Editing a nanobody against 6-carboxy-5,6,7,8-tetrahydropterin synthase

The target is 6-carboxy-5,6,7,8-tetrahydropterin synthase: MFTLGVRDHVMIAHSFRGEIFGPAQRLHGATYVVDVEFKRRALDDDGLVVDIGLAHQALKAALEPLAYRNLDDLPEFAGRNTTTEFLARHIHGRMAAAIDAGDLGASASGIDAIRIVLHESHVAWAAFEGPVGDAARAG

The starting nanobody, numbered sequentially along its chain, is: QVQLQESGGGLVQAGGSLRLSCAASGNTFDLIGLGWYRQAPGKEREFVAAIDEGGRTIYADSVKGRFTISRDNAKNTVYLQMNSLKPEDTAVYYCASDFFDYWGQGTQVTVSS

Predicted structure:
Amino acid sequence: MFTLGVRDHVMIAHSFRGEIFGPAQRLHGATYVVDVEFKRRALDDDGLVVDIGLAHQALKAALEPLAYRNLDDLPEFAGRNTTTEFLARHIHGRMAAAIDAGDLGASASGIDAIRIVLHESHVAWAAFEGPVGDAARAG
Amino acid sequence: QVQLQESGGGLVQAGGSLRLSCAASGNTFDLIGLGWYRQAPGKEREFVAAIDEGGRTIYADSVKGRFTISRDNAKNTVYLQMNSLKPEDTAVYYCASDFFDYWGQGTQVTVSS
């Protein structure tokens, strides 16, 4: 599939429940580099996967509700560990909704999948990849 | 390969101010986010504030409006300006990277009445 990627950053604070998490059981700051890969089987009539400017704007909008917040205080995450994997899937959902709302332009309905990567450091990351738009509904 | 060195702690009267510094040296490419944490005697370590490389910030509720975190990327230094200090702010203050890969040795802050 054709791929277009955009990158941004998000800083949050959170804590995890469970002894397996050790020091992360206490409130701590975390900064992620966030990659979004839009995947498409066929380019649109302009030869694009997606408009890169709209992709950056949509990613910024998807991160805004999380940015610079203590995620433990967000009702939507109550009772959940906001692990790197969990946040990758959560951001995927926000990006998929942005496609459905037309925020990435009309031809973005032809995007087949999105991969979200949250980098914890230069050497560790977690990702979620799943279908979007018509591919998600077909499946 | 990163070393973090805190300084600026000391004894101050309630209502006073202190400015802490955290100087980073070594391979600082890994320092995207930095934060301040504190540990009072007999208590667990708690989050104070964090700052990303672009200067955006998060504060614990207990210090919001009184403390200001900032950074000077050219000097690889993060600061914590502490105003309106209370006896409850007495603790050892630590600078740390995200995921606690790197820690400083700590600097003592004591707030007397």

Every structure and binding outcome here is a computed prediction, and none comes from an experiment.

What do D52N and F99L together do to the binder's affinity for the target? Prediction: they lower it sharply, leaving no reliable bound structure. In the starting design, D52 in CDR2 touches target M11 and hydrogen-bonds to target Y68, while F99 in CDR3 rests against target A30, Y32 and E120. Asparagine removes a charge and leucine removes an aromatic ring, and either could be responsible. The starting design remains the current lead.

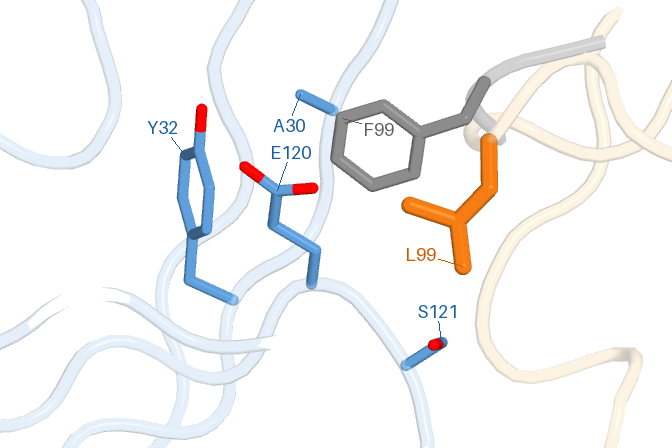
F99L overlaid on the earlier pose near target A30, Y32, E120 and S121, with the old side chain gray, the new one orange and target residues blue. Here and below, any dashes link polar atoms that lie close in one sampled model; the text follows the consensus of the predictions, so the two can differ.

How does pairing I32L with D52N change affinity? Prediction: it probably lowers it a great deal, and the model cannot place the binder with confidence. Binder I32, in CDR1, lies against target T31, and leucine moves the side chain's branch point outward. Sharing D52N with the previous candidate makes that edit a suspect, but it is never tested alone.

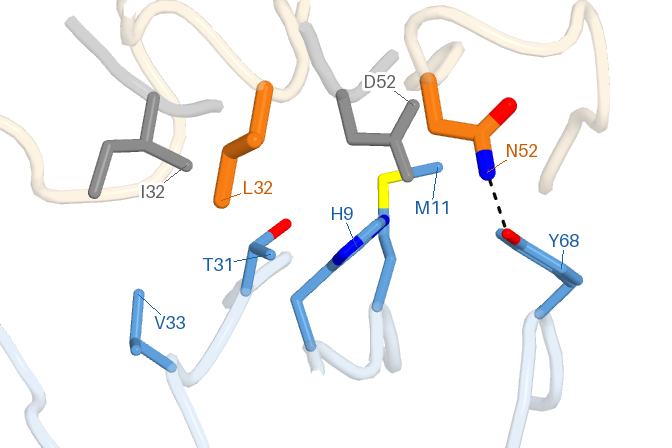
D52N and I32L near target H9, M11, T31, V33 and Y68.

Where does the I58Y candidate stand relative to the current lead? Prediction: far behind, without a trustworthy pose. Binder I58, in CDR2, nestles among target M11, I12, A13 and Y68. This largely nonpolar patch seems to suit a compact aliphatic side chain and may lack room for a ring.

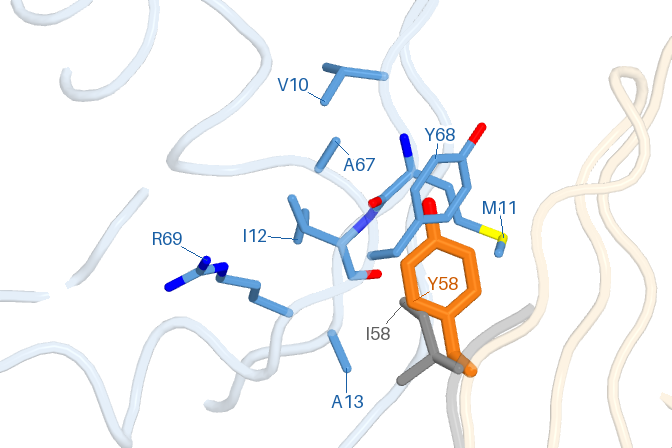
I58Y overlaid on the earlier pose near target M11, I12, A13 and Y68.

Is there any binding penalty from D52I with I58W? Prediction: yes, a heavy one, and no dependable complex forms. Isoleucine cannot make binder D52's hydrogen bond to target Y68, and tryptophan is bulkier still than the tyrosine just tried at 58. Crowding would fit both results, although the two edits cannot be separated here.

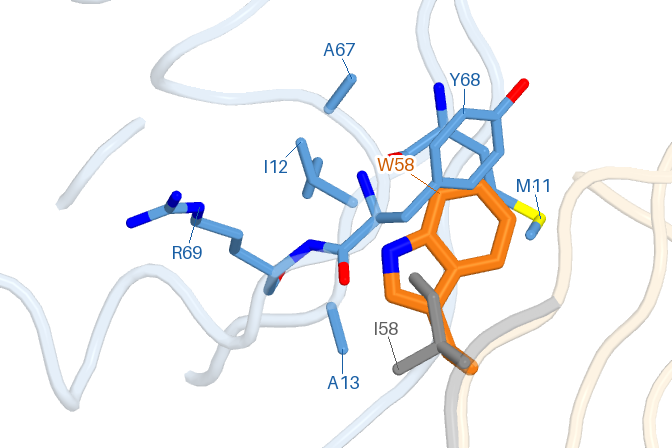
I58W overlaid on the earlier pose near target M11, I12, A13 and Y68.

What does G33L do to affinity? Prediction: it lowers it greatly, and the binding pose becomes uncertain. Binder G33, in CDR1, only grazes target T31, which might look like space waiting to be filled. The result suggests that the lack of a side chain is what lets the binder sit so close to this target strand.

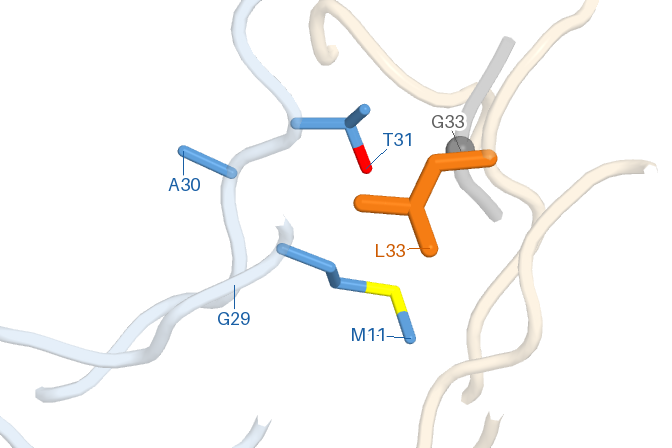
G33L near target M11, G29, A30 and T31.

How does D30T change affinity? Prediction: it probably leaves it about the same. Binder D30, in CDR1, just brushes target H122, and threonine does likewise. The negative charge seems to matter little at so light a contact, and the edit is not kept.

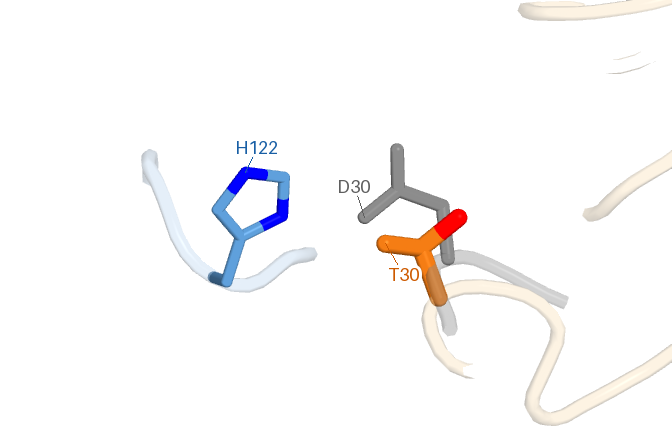
D30T beside target H122.

Where does R56V stand against the current lead? Prediction: far behind, with no convincing placement on the target. Binder R56, in CDR2, leans on target Y68. Valine may be too short to keep that contact, or its branching next to the backbone may strain the loop. The contacts alone do not settle the cause.

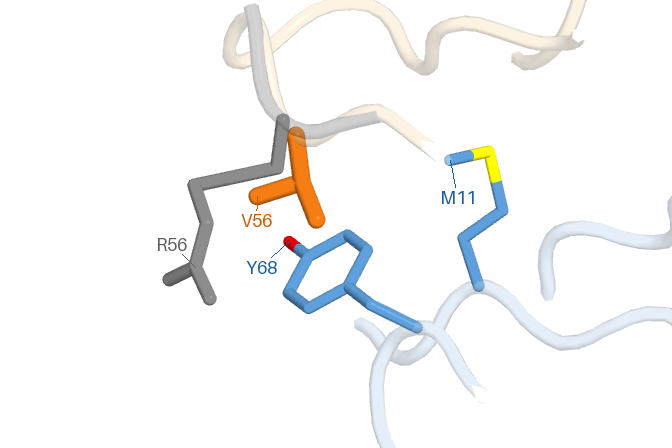
R56V overlaid on the earlier pose near target M11 and Y68.

Does D98T carry a binding penalty? Prediction: no, it brings a large bonus. Binder D98, in CDR3, touches target A30 and T31 and hydrogen-bonds to T31, including its backbone. Threonine keeps the A30 contact and a hydrogen bond to T31, and now the two backbones bond directly. Threonine favors an extended conformation and avoids burying a charge, which may help CDR3 lie along the target strand.

The surroundings shift too. Binder F29 reaches target V33, binder I32 reaches target H9, and the backbone of binder R45 bonds to target R26. Meanwhile binder F99 leaves target A30 and Y32, and binder F100 leaves target P23. The D98T candidate becomes the current lead.

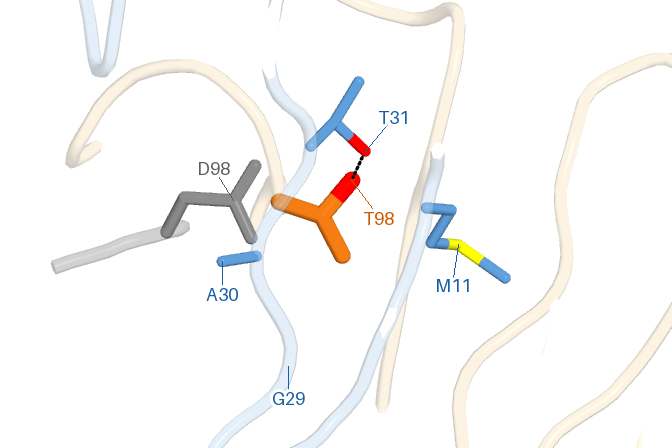
D98T near target M11, G29, A30 and T31.

What do F100G and Y102R, both in CDR3, do to affinity? Prediction: they raise it. In the current lead, binder F100 rests against target S121 and H122. Glycine gives up the ring and makes a backbone-to-backbone hydrogen bond with target E120, perhaps because it can approach more closely. Neither tyrosine nor arginine at binder 102 holds a steady contact.

Elsewhere, binder N27 gains a hydrogen bond to target H122 and binder F29 meets target R7, while binder F47 loses touch with target G29. The visible change is at 100, but the credit belongs to the pair, and both edits join the current lead.

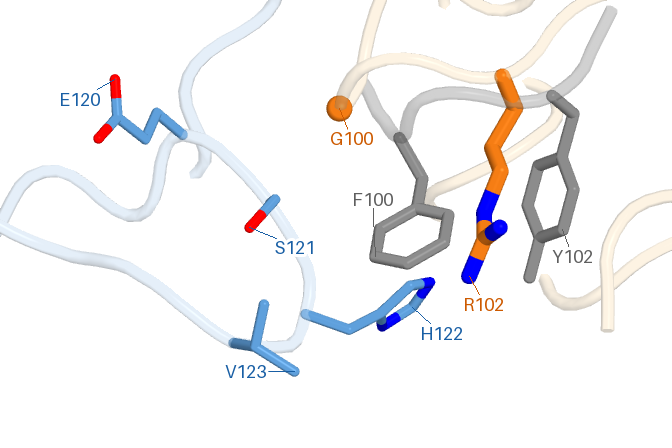
F100G and Y102R, shown with target E120, S121, H122 and V123.

How does combining I32V with G33E change affinity? Prediction: it probably lowers it steeply, and no credible pose remains. Binder I32 now touches target H9 and T31, and binder G33 skims target M11 and T31. Valine trims the first contact, while glutamate adds bulk and charge at the second. This echoes G33L, though I32V may contribute.

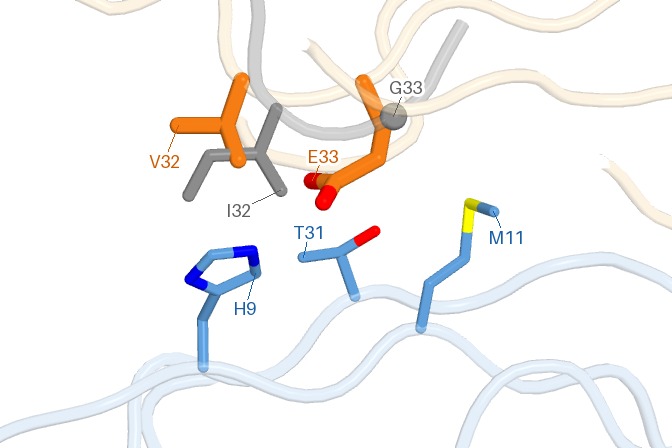
G33E and I32V near target H9, M11 and T31.

Where does N27Q place the binder relative to the current lead? Prediction: roughly level. In CDR1, the longer amide trades binder N27's hydrogen bond to target H122 for simple contact. Binder D52 also loses its contact and hydrogen bond with target Y68, so neither bond looks indispensable in this design. The edit is left out.

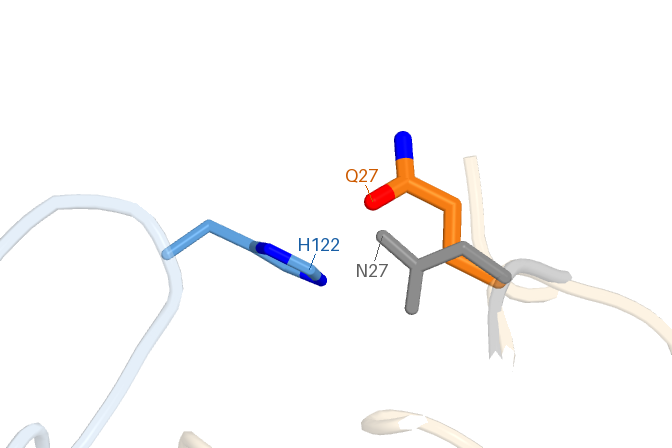
N27Q beside target H122.

Is there a binding cost to R56G? Prediction: none, and binding improves. Binder R56's contact with target Y68 shrinks to a faint touch on M11 and Y68, while binder F47 regains target G29. The arginine is evidently dispensable here. Glycine may let CDR2 adopt a bend that valine resists, which would fit both edits at 56, although valine was tried on an earlier design. R56G is carried into the current lead.

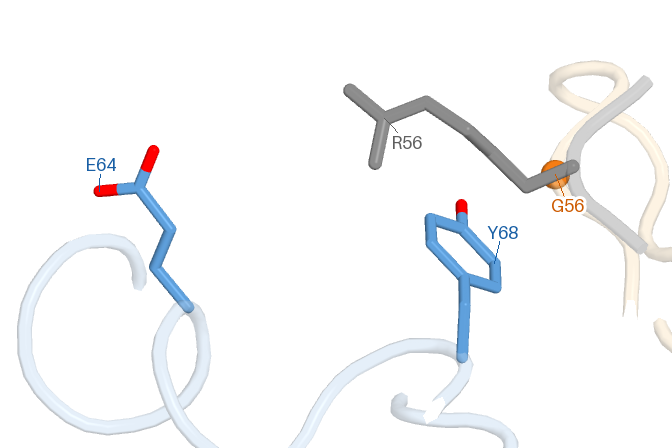
R56G near target E64 and Y68.

What does G33V do to affinity? Prediction: it lowers it substantially. Where glycine hardly meets target M11 and T31, valine presses against both and against H9. Binder D52 also gains a hydrogen bond to target H9, and binder T98 gains a backbone bond to target T31. However, binder F29 and D30 come away from target H122, and binder I32 leaves target T31. Valine seems to wedge CDR1 out of place, so new local contacts can accompany a poorer overall fit.

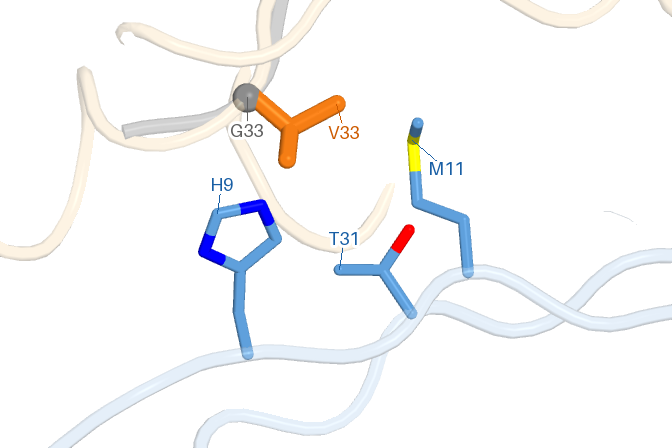
G33V near target H9, M11 and T31, with the old binder overlaid on the new pose.

How does D52S change affinity? Prediction: it probably makes little difference. Like aspartate, serine touches target M11 and Y68 and hydrogen-bonds to Y68. A negative charge is therefore not required at binder 52 in this design, and lost charge is a doubtful explanation for the earlier D52N results. The current lead keeps D52.

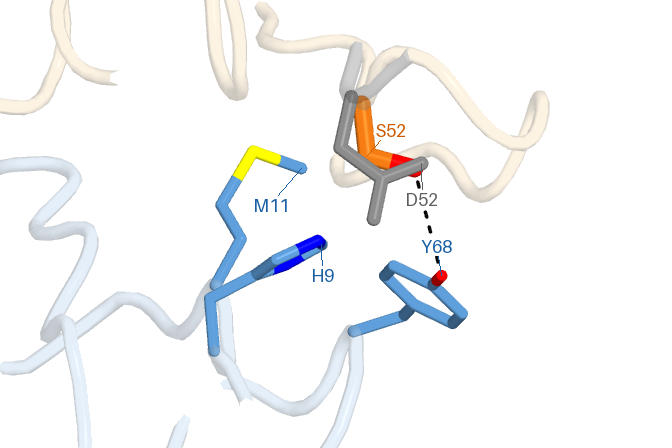
D52S near target H9, M11 and Y68.

Where does N27T stand beside the current lead? Prediction: about even. Binder N27 lies against target H122 in this lead, and threonine keeps the contact while adding a hydrogen bond. As with N27Q, changing the bonding to this histidine has little effect, and the edit is not adopted.

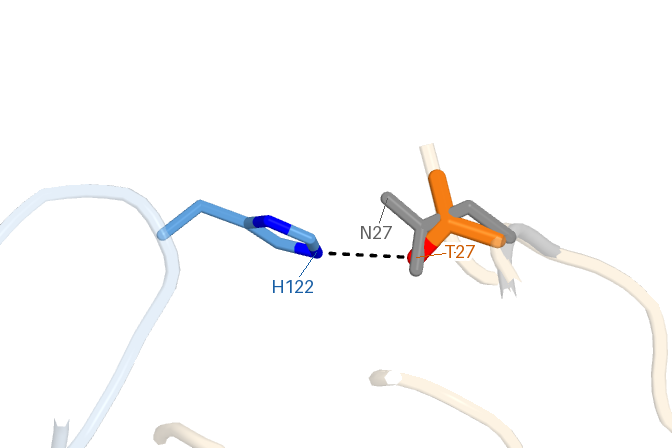
N27T beside target H122.

The best design overall carries R56G, D98T, F100G and Y102R. It has a confidently modelled interface and is predicted to bind far better than the start. Its sequence is: QVQLQESGGGLVQAGGSLRLSCAASGNTFDLIGLGWYRQAPGKEREFVAAIDEGGGTIYADSVKGRFTISRDNAKNTVYLQMNSLKPEDTAVYYCASTFGDRWGQGTQVTVSS

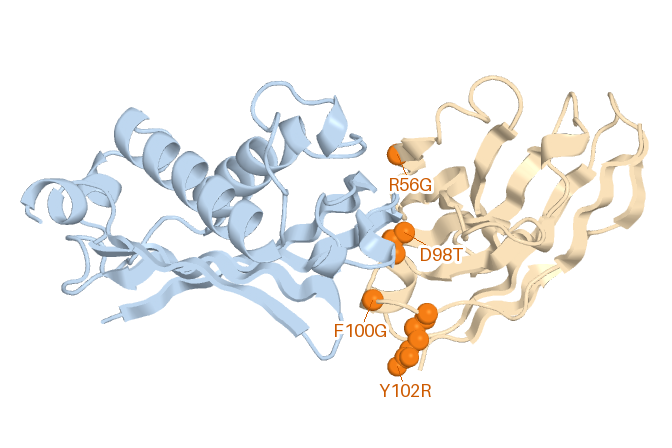
The whole final complex, with the target pale blue, the binder pale orange and the side chains that differ from the start as orange spheres.

For this target, the predictions favor a CDR3 that bonds backbone to backbone with target T31 and E120. Threonine at binder 98 gives the clearest gain, and glycine at 100 helps when introduced with R102. Between them, aromatic F99 covers target T31, V33 and the stretch from H119 to H122. In CDR1, binder F29 meets target R7, V33 and H122, and binder I32 meets target H9 and T31. Framework residues Y37, E44, R45 and F47 hold target R26 through G29, including a salt bridge from E44 to R26, though no edit tests them.

Around target M11 and Y68, the predictions favor compact side chains: isoleucine at binder 58, a small polar aspartate or serine at 52, and glycine at 56. Binder 27 and 30 tolerate the polar edits tried, with no real gain. The changes to avoid are added bulk at binder G33, large aromatic rings at 58 and valine at 56.